User: The target is an XRE family transcriptional regulator from Burkholderiales: MAKRASYRDHHRMQRVSGKRDDAGHLAAIGATVRARRLEFGVSQEALALLTGIDRSHMGRIERGQRNLTILNLIRIADALNISPSKLLKSSGL

The starting nanobody, numbered sequentially along its chain, is: QVQLVESGGGLVQAGGSLRLSCAASGFTSGITMIGWYRQAPGKQRELVAAIWGRGRINYADFVKGRFTISRGNAKNTVYLQMNSLSVEDTAVYYCATFLKNSRTGKNELYWGQGTQVTVSS

This is the structural model for those sequences.
Amino acid sequence: MAKRASYRDHHRMQRVSGKRDDAGHLAAIGATVRARRLEFGVSQEALALLTGIDRSHMGRIERGQRNLTILNLIRIADALNISPSKLLKSSGL
Amino acid sequence: QVQLVESGGGLVQAGGSLRLSCAASGFTSGITMIGWYRQAPGKQRELVAAIWGRGRINYADFVKGRFTISRGNAKNTVYLQMNSLSVEDTAVYYCATFLKNSRTGKNELYWGQGTQVTVSS
Repeated sequence: MAKRASYRDHHRMQRVSGKRDDAGHLAAIGATVRARRLEFGVSQEALALLTGIDRSHMGRIERGQRNLTILNLIRIADALNISPSKLLKSSGL
Repeated sequence: QVQLVESGGGLVQAGGSLRLSCAASGFTSGITMIGWYRQAPGKQRELVAAIWGRGRINYADFVKGRFTISRGNAKNTVYLQMNSLSVEDTAVYYCATFLKNSRTGKNELYWGQGTQVTVSS
């Protein structure tokens, strides 16, 4: 079955190449965000509303497919009631 | 029971200003977030501005310095000062707060009834 580029923003979406995330940092951060979101009981749509991050970008962040900004990381941490430092530490940083 | 009461909407000419107010009540101490969202006809509801529990403030990119969110003297009052309004700012503006829903165990946004802002050219 052919896959669509449904994970991309319909604007100028930046994809993270495998080379740029060699240590898997974005994948680990994304997995930590998703795990914390599920533990905290927040839907992906609600998290997008809380942070003001586009819903499609939120999905890509959780899958490690977008190099999120520090400001977006802080917004996500606030919405999930966890410090940015704890979120990064849980991600192996 | 959580209650959010917005006021201050109305009709204003482009370039003009409005100040929205929101009074929140009916929850335990310590709101995690209180803020403003807007919804124009046929569009999805979007963040305008929010204050988080430790004072951190977020603005949507479209605000571009034109709006200022602030707390009132009462802890549970929040204002949105809107300056340099344009027709694209026409929408229903909703006060919202982020709280745990005791029935589902999930953290959810709770919404007020909304206040209409109409900007004429």

Reply: All structures and outcomes here come from prediction rather than measurement.

User: Can you tell me whether N58D with Y59F in the binder improves or worsens binding?

Reply: It greatly worsens predicted binding, so the starting design remains the current lead. In CDR2, N58 grazes target R75, while the Y59 backbone hydrogen-bonds to it. The variant has no reliable pose, so the contacts cannot show which substitution does the harm.

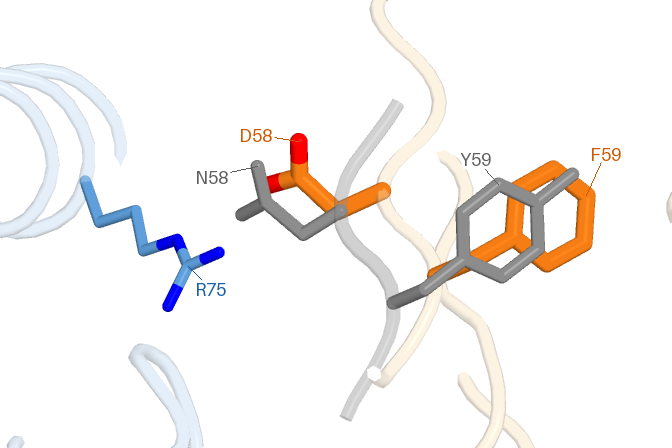
N58D and Y59F beside target R75, with old side chains gray, new ones orange and target residues blue. Each close-up shows one of several predicted models, with close polar atoms joined by dashes; the text follows the consensus of the predictions, so the two can differ.

User: If a design with K106T, N107M and L109N were built, would it beat the current lead?

Reply: Probably not; it is predicted to fall far short. In CDR3, K106 rests against target G41, N107 hydrogen-bonds to the target backbone at F40 and G41, and L109 lies against target L49 and L50. Putting polar asparagine beside those leucines may be costly, but the variant cannot be placed confidently and no substitution is isolated.

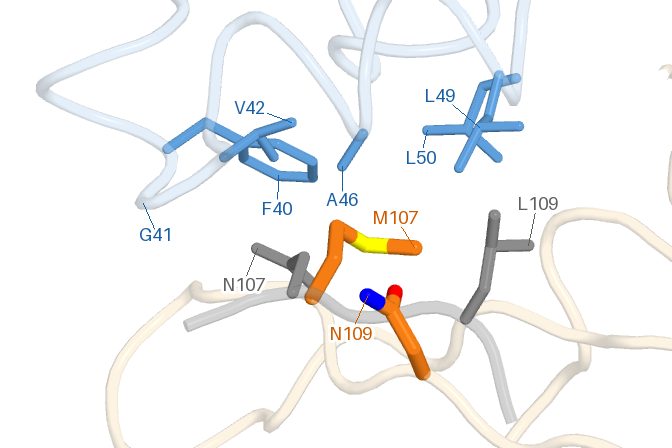
N107M and L109N, overlaid on the earlier pose, near target F40, G41, L49 and L50.

User: What's the verdict on W52H, N58Y and K106S?

Reply: Unfavourable, with weaker predicted binding. W52 in CDR2 covers target L50, D78 and A79, and histidine offers a smaller, more polar ring. The design also adds bulk near target R75 and shortens the side chain beside target G41. Its pose is uncertain, leaving the cause open.

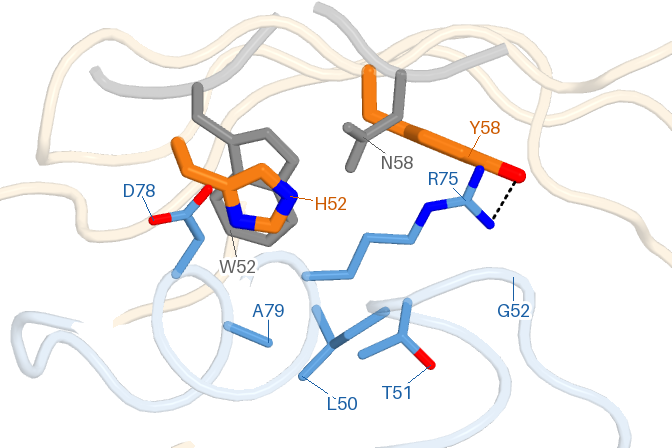
W52H and N58Y near target L50, R75, D78 and A79.

User: Does combining Y59E, F98V and N107H strengthen binding?

Reply: Yes, it strengthens modelled binding, and this design becomes the current lead. In CDR3, H107 keeps the packing and hydrogen bond to target F40, while its backbone switches partner from target G41 to F40. Binder K106 gains a hydrogen bond to the backbone of target L38. However, V98 touches target F40 and L50 without reaching V42, and E59 loses the backbone bond to target R75. The new CDR3 bonds may outweigh those losses, though no single substitution can take the credit.

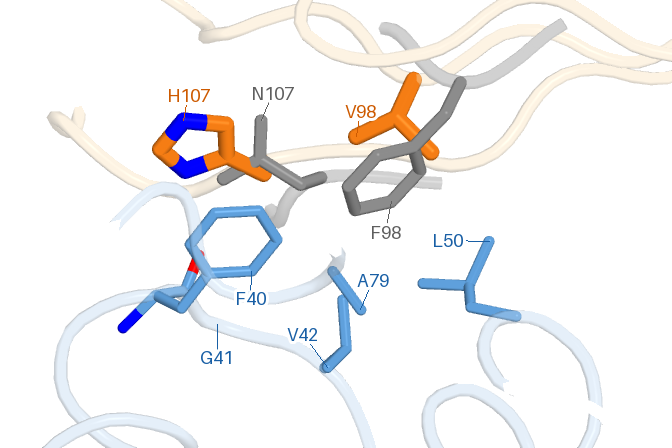
N107H and F98V near target F40, G41, V42 and L50.

User: Is binding gained or reduced with W52Y and V98F?

Reply: Gained, by a large predicted margin, making this the current lead. Y52 keeps the packing against target D78 and A79 and hydrogen-bonds to the backbone of target L50, plausibly through its hydroxyl. Restored F98 again spans the hydrophobic patch of target F40, V42 and L50. Binder R54 picks up target N81 and I82, and binder N58 bonds to the backbone of target T51, although CDR3 gives up some hydrogen bonding. Either substitution, or both, could drive the gain.

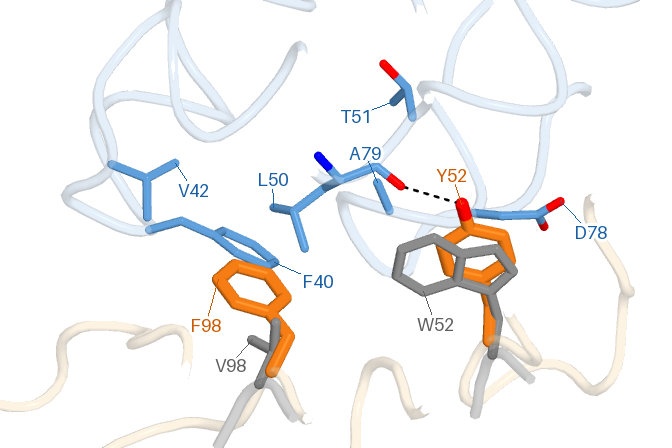
W52Y and V98F near target F40, V42, L50, D78 and A79.

User: Can you tell me whether L109W improves or worsens binding?

Reply: It worsens predicted binding. L109 in CDR3 touches target L49, and tryptophan reaches target L50 too. Framework D61 gains a salt bridge to target R75, but binder F98 loses target F40 and binder R54 loses target I82. The larger ring seems to win local contact by disturbing the fit elsewhere.

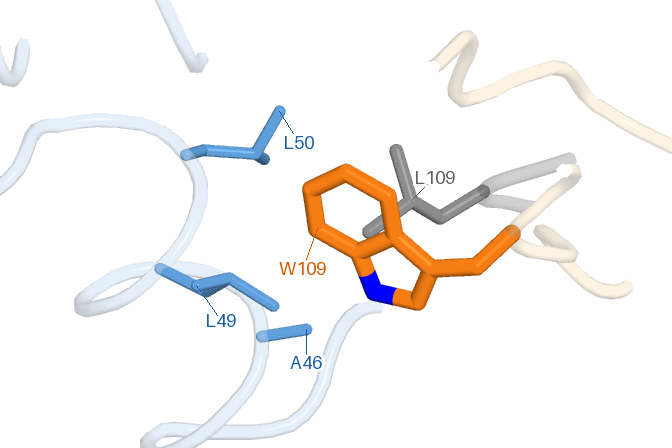
L109W beside target A46, L49 and L50.

User: Would a design carrying R54G and N58D beat the current lead?

Reply: Probably not; its computed binding is far weaker. R54 in CDR2 lies along target N81, I82 and S83, while N58 hydrogen-bonds to target R75 and the T51 backbone. Glycine removes the long side chain, and aspartate lacks asparagine's hydrogen-bond donor. No dependable pose emerges, but both designs containing N58D fare badly, suggesting that an acid near target R75 is no automatic benefit.

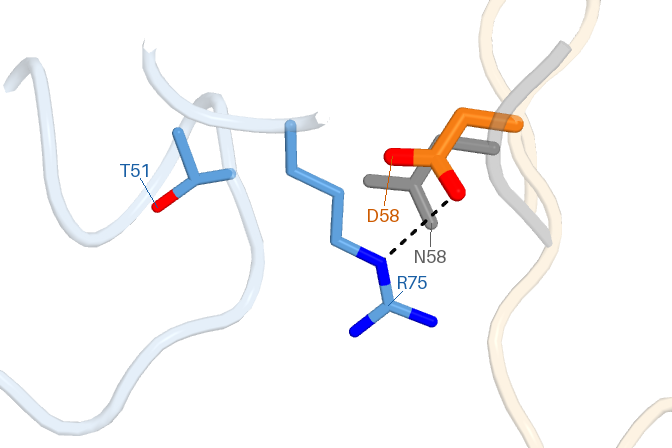
N58D beside target T51 and R75.

User: What's the verdict on R56W?

Reply: Unfavourable, with much weaker binding expected. R56 in CDR2 touches target I74 and forms a salt bridge with target D78. Tryptophan lies against target I74, R75 and D78 without that charge pairing, and binder R54 loses its packing on target N81 and I82. The bulky ring may keep the loop from settling against the target.

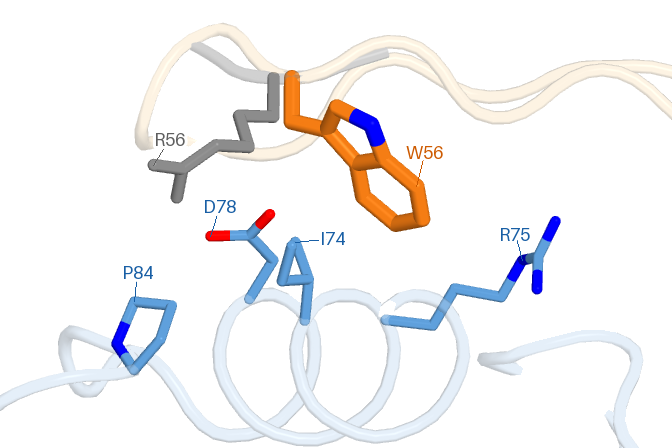
R56W near target I74, R75 and D78.

User: Does Y52N with N58Y strengthen binding?

Reply: No, predicted binding gets much weaker. Binder Y52 and N58 hydrogen-bond to the target backbone at L50 and T51, respectively. Exchanging them shortens one side chain and enlarges the other, which probably spoils that geometry, although the variant's placement is too uncertain to tell.

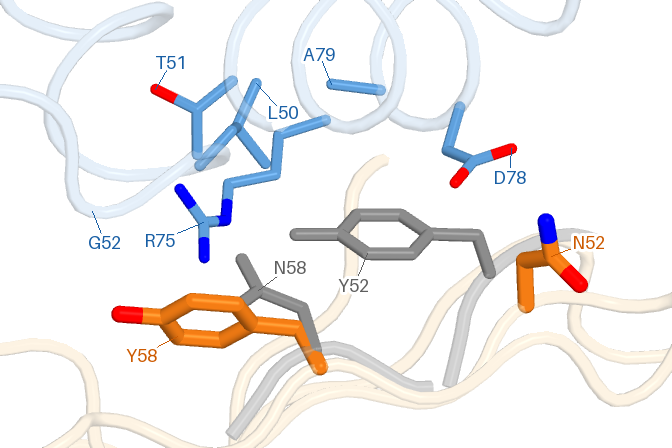
N58Y and Y52N, overlaid on the earlier pose, near target L50, T51, R75 and D78.

User: Is binding gained or reduced with R56G?

Reply: Gained, according to the prediction, and this design becomes the current lead. Glycine gives up the packing on target I74 and the salt bridge to target D78, which it now only brushes. The contacts do not explain the improvement. Since tryptophan does far worse than arginine here, CDR2 may prefer minimal bulk or glycine's backbone freedom.

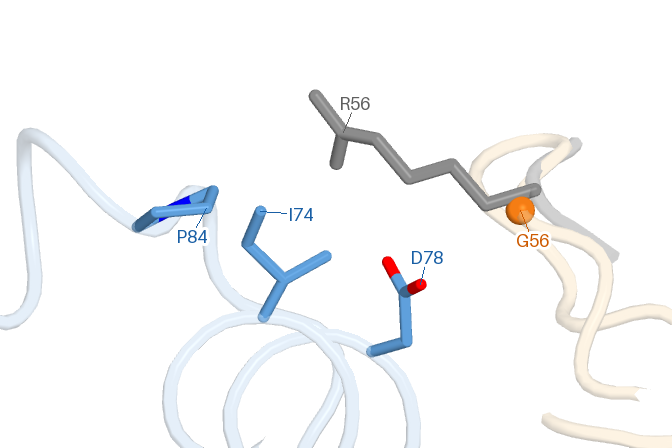
R56G near target I74, D78 and P84.

User: Can you tell me whether Y52N with G105R improves or worsens binding?

Reply: It sharply worsens modelled binding. Asparagine lacks the ring that Y52 lays against target D78 and A79, while G105 in CDR3 has no lasting target contact to lose. Losing tyrosine is the likelier cause, but without a trustworthy pose or separate variants, the added arginine cannot be ruled out.

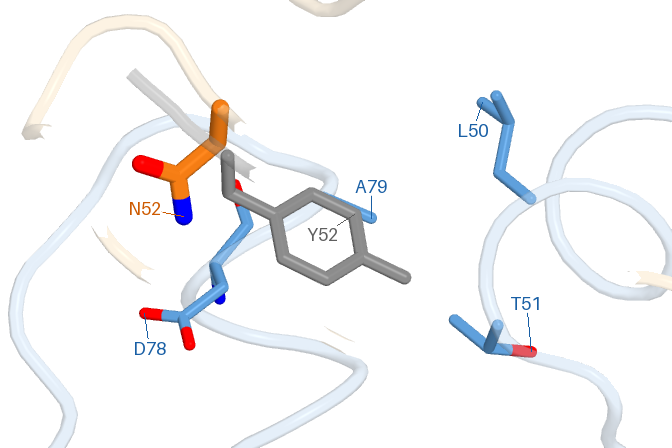
Y52N near target L50, T51, D78 and A79.

User: Assuming a design with Y52P, G56S and F98I were built, would it beat the current lead?

Reply: Probably not; it is expected to bind far less well. It removes the aromatic rings of both Y52, on target D78 and A79, and F98, on target F40, V42 and L50. Proline and serine may also restrict the CDR2 backbone. The pose is unresolved, and these effects cannot be separated.

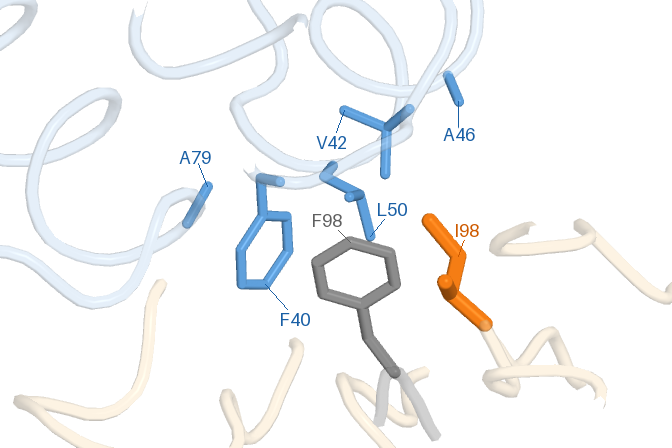
F98I near target F40, V42 and L50.

User: What's the verdict on Y52S and N58Q?

Reply: Unfavourable: predicted binding weakens. S52 still touches target D78 but loses target A79 and the bond to the L50 backbone. The longer Q58 stays against target R75 and bonds to target D78 instead of T51. Binder M33 and E59 gain contacts, yet framework Y37 loses its bond to the backbone of target L49. The new contacts apparently do not make up for the lost bonds to the target's backbone.

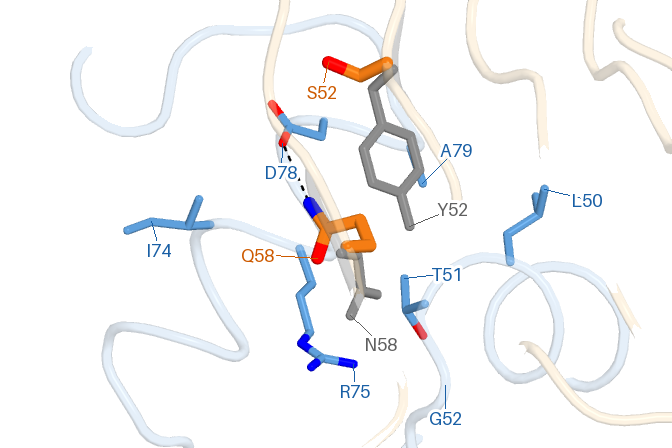
N58Q and Y52S near target L50, T51, R75, D78 and A79.

User: Do G56A, G105I and L109S together strengthen binding?

Reply: No, computed binding gets weaker. A56 presses on target D78, I105 skims target F40 and G41, and S109 loses leucine's light contact with target L49 and L50. The binder shifts, gaining some contacts while its R54 leaves target I82 and S83 and its F98 leaves target F40. That shift may explain the decline, but it cannot be traced to one substitution.

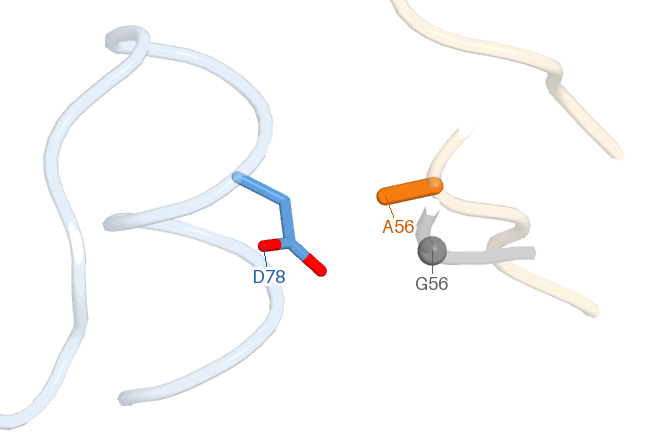
G56A beside target D78.

User: Is binding gained or reduced with T32I, T104S and G105T?

Reply: Reduced, in the prediction. T32 in CDR1 lightly touches target D78, A79 and N81, whereas isoleucine packs against target F40 and N81. In CDR3, position 104 still makes no stable contact, and T105 grazes target F40 and G41. Binder H107 trades its backbone-to-backbone bond with target F40 for another hydrogen bond to that residue. These changes offer no clear explanation.

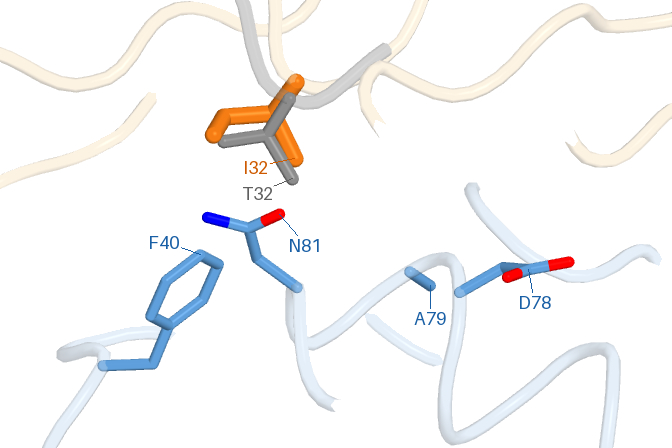
T32I near target F40, D78, A79 and N81.

User: Can you tell me whether R54S with K106F improves or worsens binding?

Reply: It worsens predicted binding. S54 hydrogen-bonds to target D78 but gives up arginine's reach across target N81, I82 and S83. F106 keeps target G41 and loses F40. Binder F98 also loses its packing on target F40, and binder H107 its backbone bond there. Despite gains by binder T32, M33 and D61, the looser hold on both target regions probably matters more.

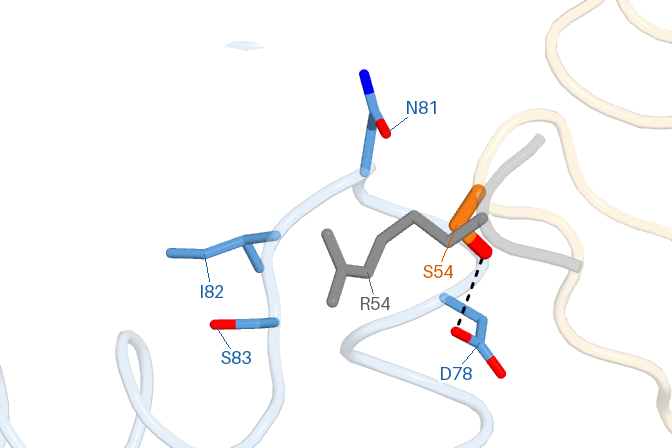
R54S near target D78, N81, I82 and S83.

User: Would a Y52K design beat the current lead?

Reply: Probably not; it is predicted to fall far short. Y52 bonds to the backbone of target L50 and rests on target D78 and A79. Lysine might seem a natural partner for that aspartate, yet the variant finds no convincing pose. As the only substitution, it suggests that a flexible, charged chain cannot replace tyrosine's flat ring and hydroxyl.

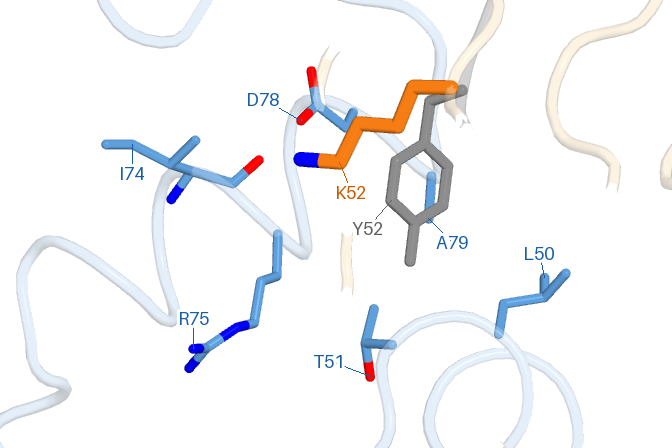
Y52K, overlaid on the earlier pose, near target L50, D78 and A79.

User: Which design ranks highest, and what does this target want from a binder?

Reply: The best of the series carries W52Y, R56G, Y59E and N107H, with a confidently modelled interface and far better predicted binding than the start: QVQLVESGGGLVQAGGSLRLSCAASGFTSGITMIGWYRQAPGKQRELVAAIYGRGGINEADFVKGRFTISRGNAKNTVYLQMNSLSVEDTAVYYCATFLKNSRTGKHELYWGQGTQVTVSS

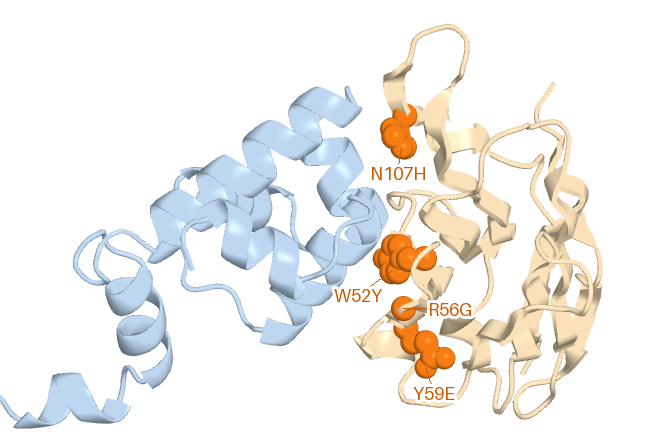
The whole final complex, with the target pale blue, the binder pale orange and side chains that differ from the start as orange spheres.

The predictions favour aromatic side chains at binder positions 52 and 98: tyrosine to cover target D78 and A79 while bonding to the L50 backbone, and phenylalanine to span target F40, V42 and L50. In CDR2, they favour a long R54 along target N81 to S83, a neutral N58 amide bonding to the backbone of target T51, and glycine at 56. In CDR3, K106 and H107 hold the region around target F40. Framework Y37 and W111 meet target L49, and framework L47 meets target G52. The preferences at binder positions 54, 58, 98, 106 and 107 are less certain, because those change only in combinations.

The predictions argue against replacing binder Y52 with a small or charged residue, and against tryptophan at 56 or 109. Extra contacts and salt bridges do not by themselves improve predicted binding, particularly when binder R54 or F98 loses packing in exchange.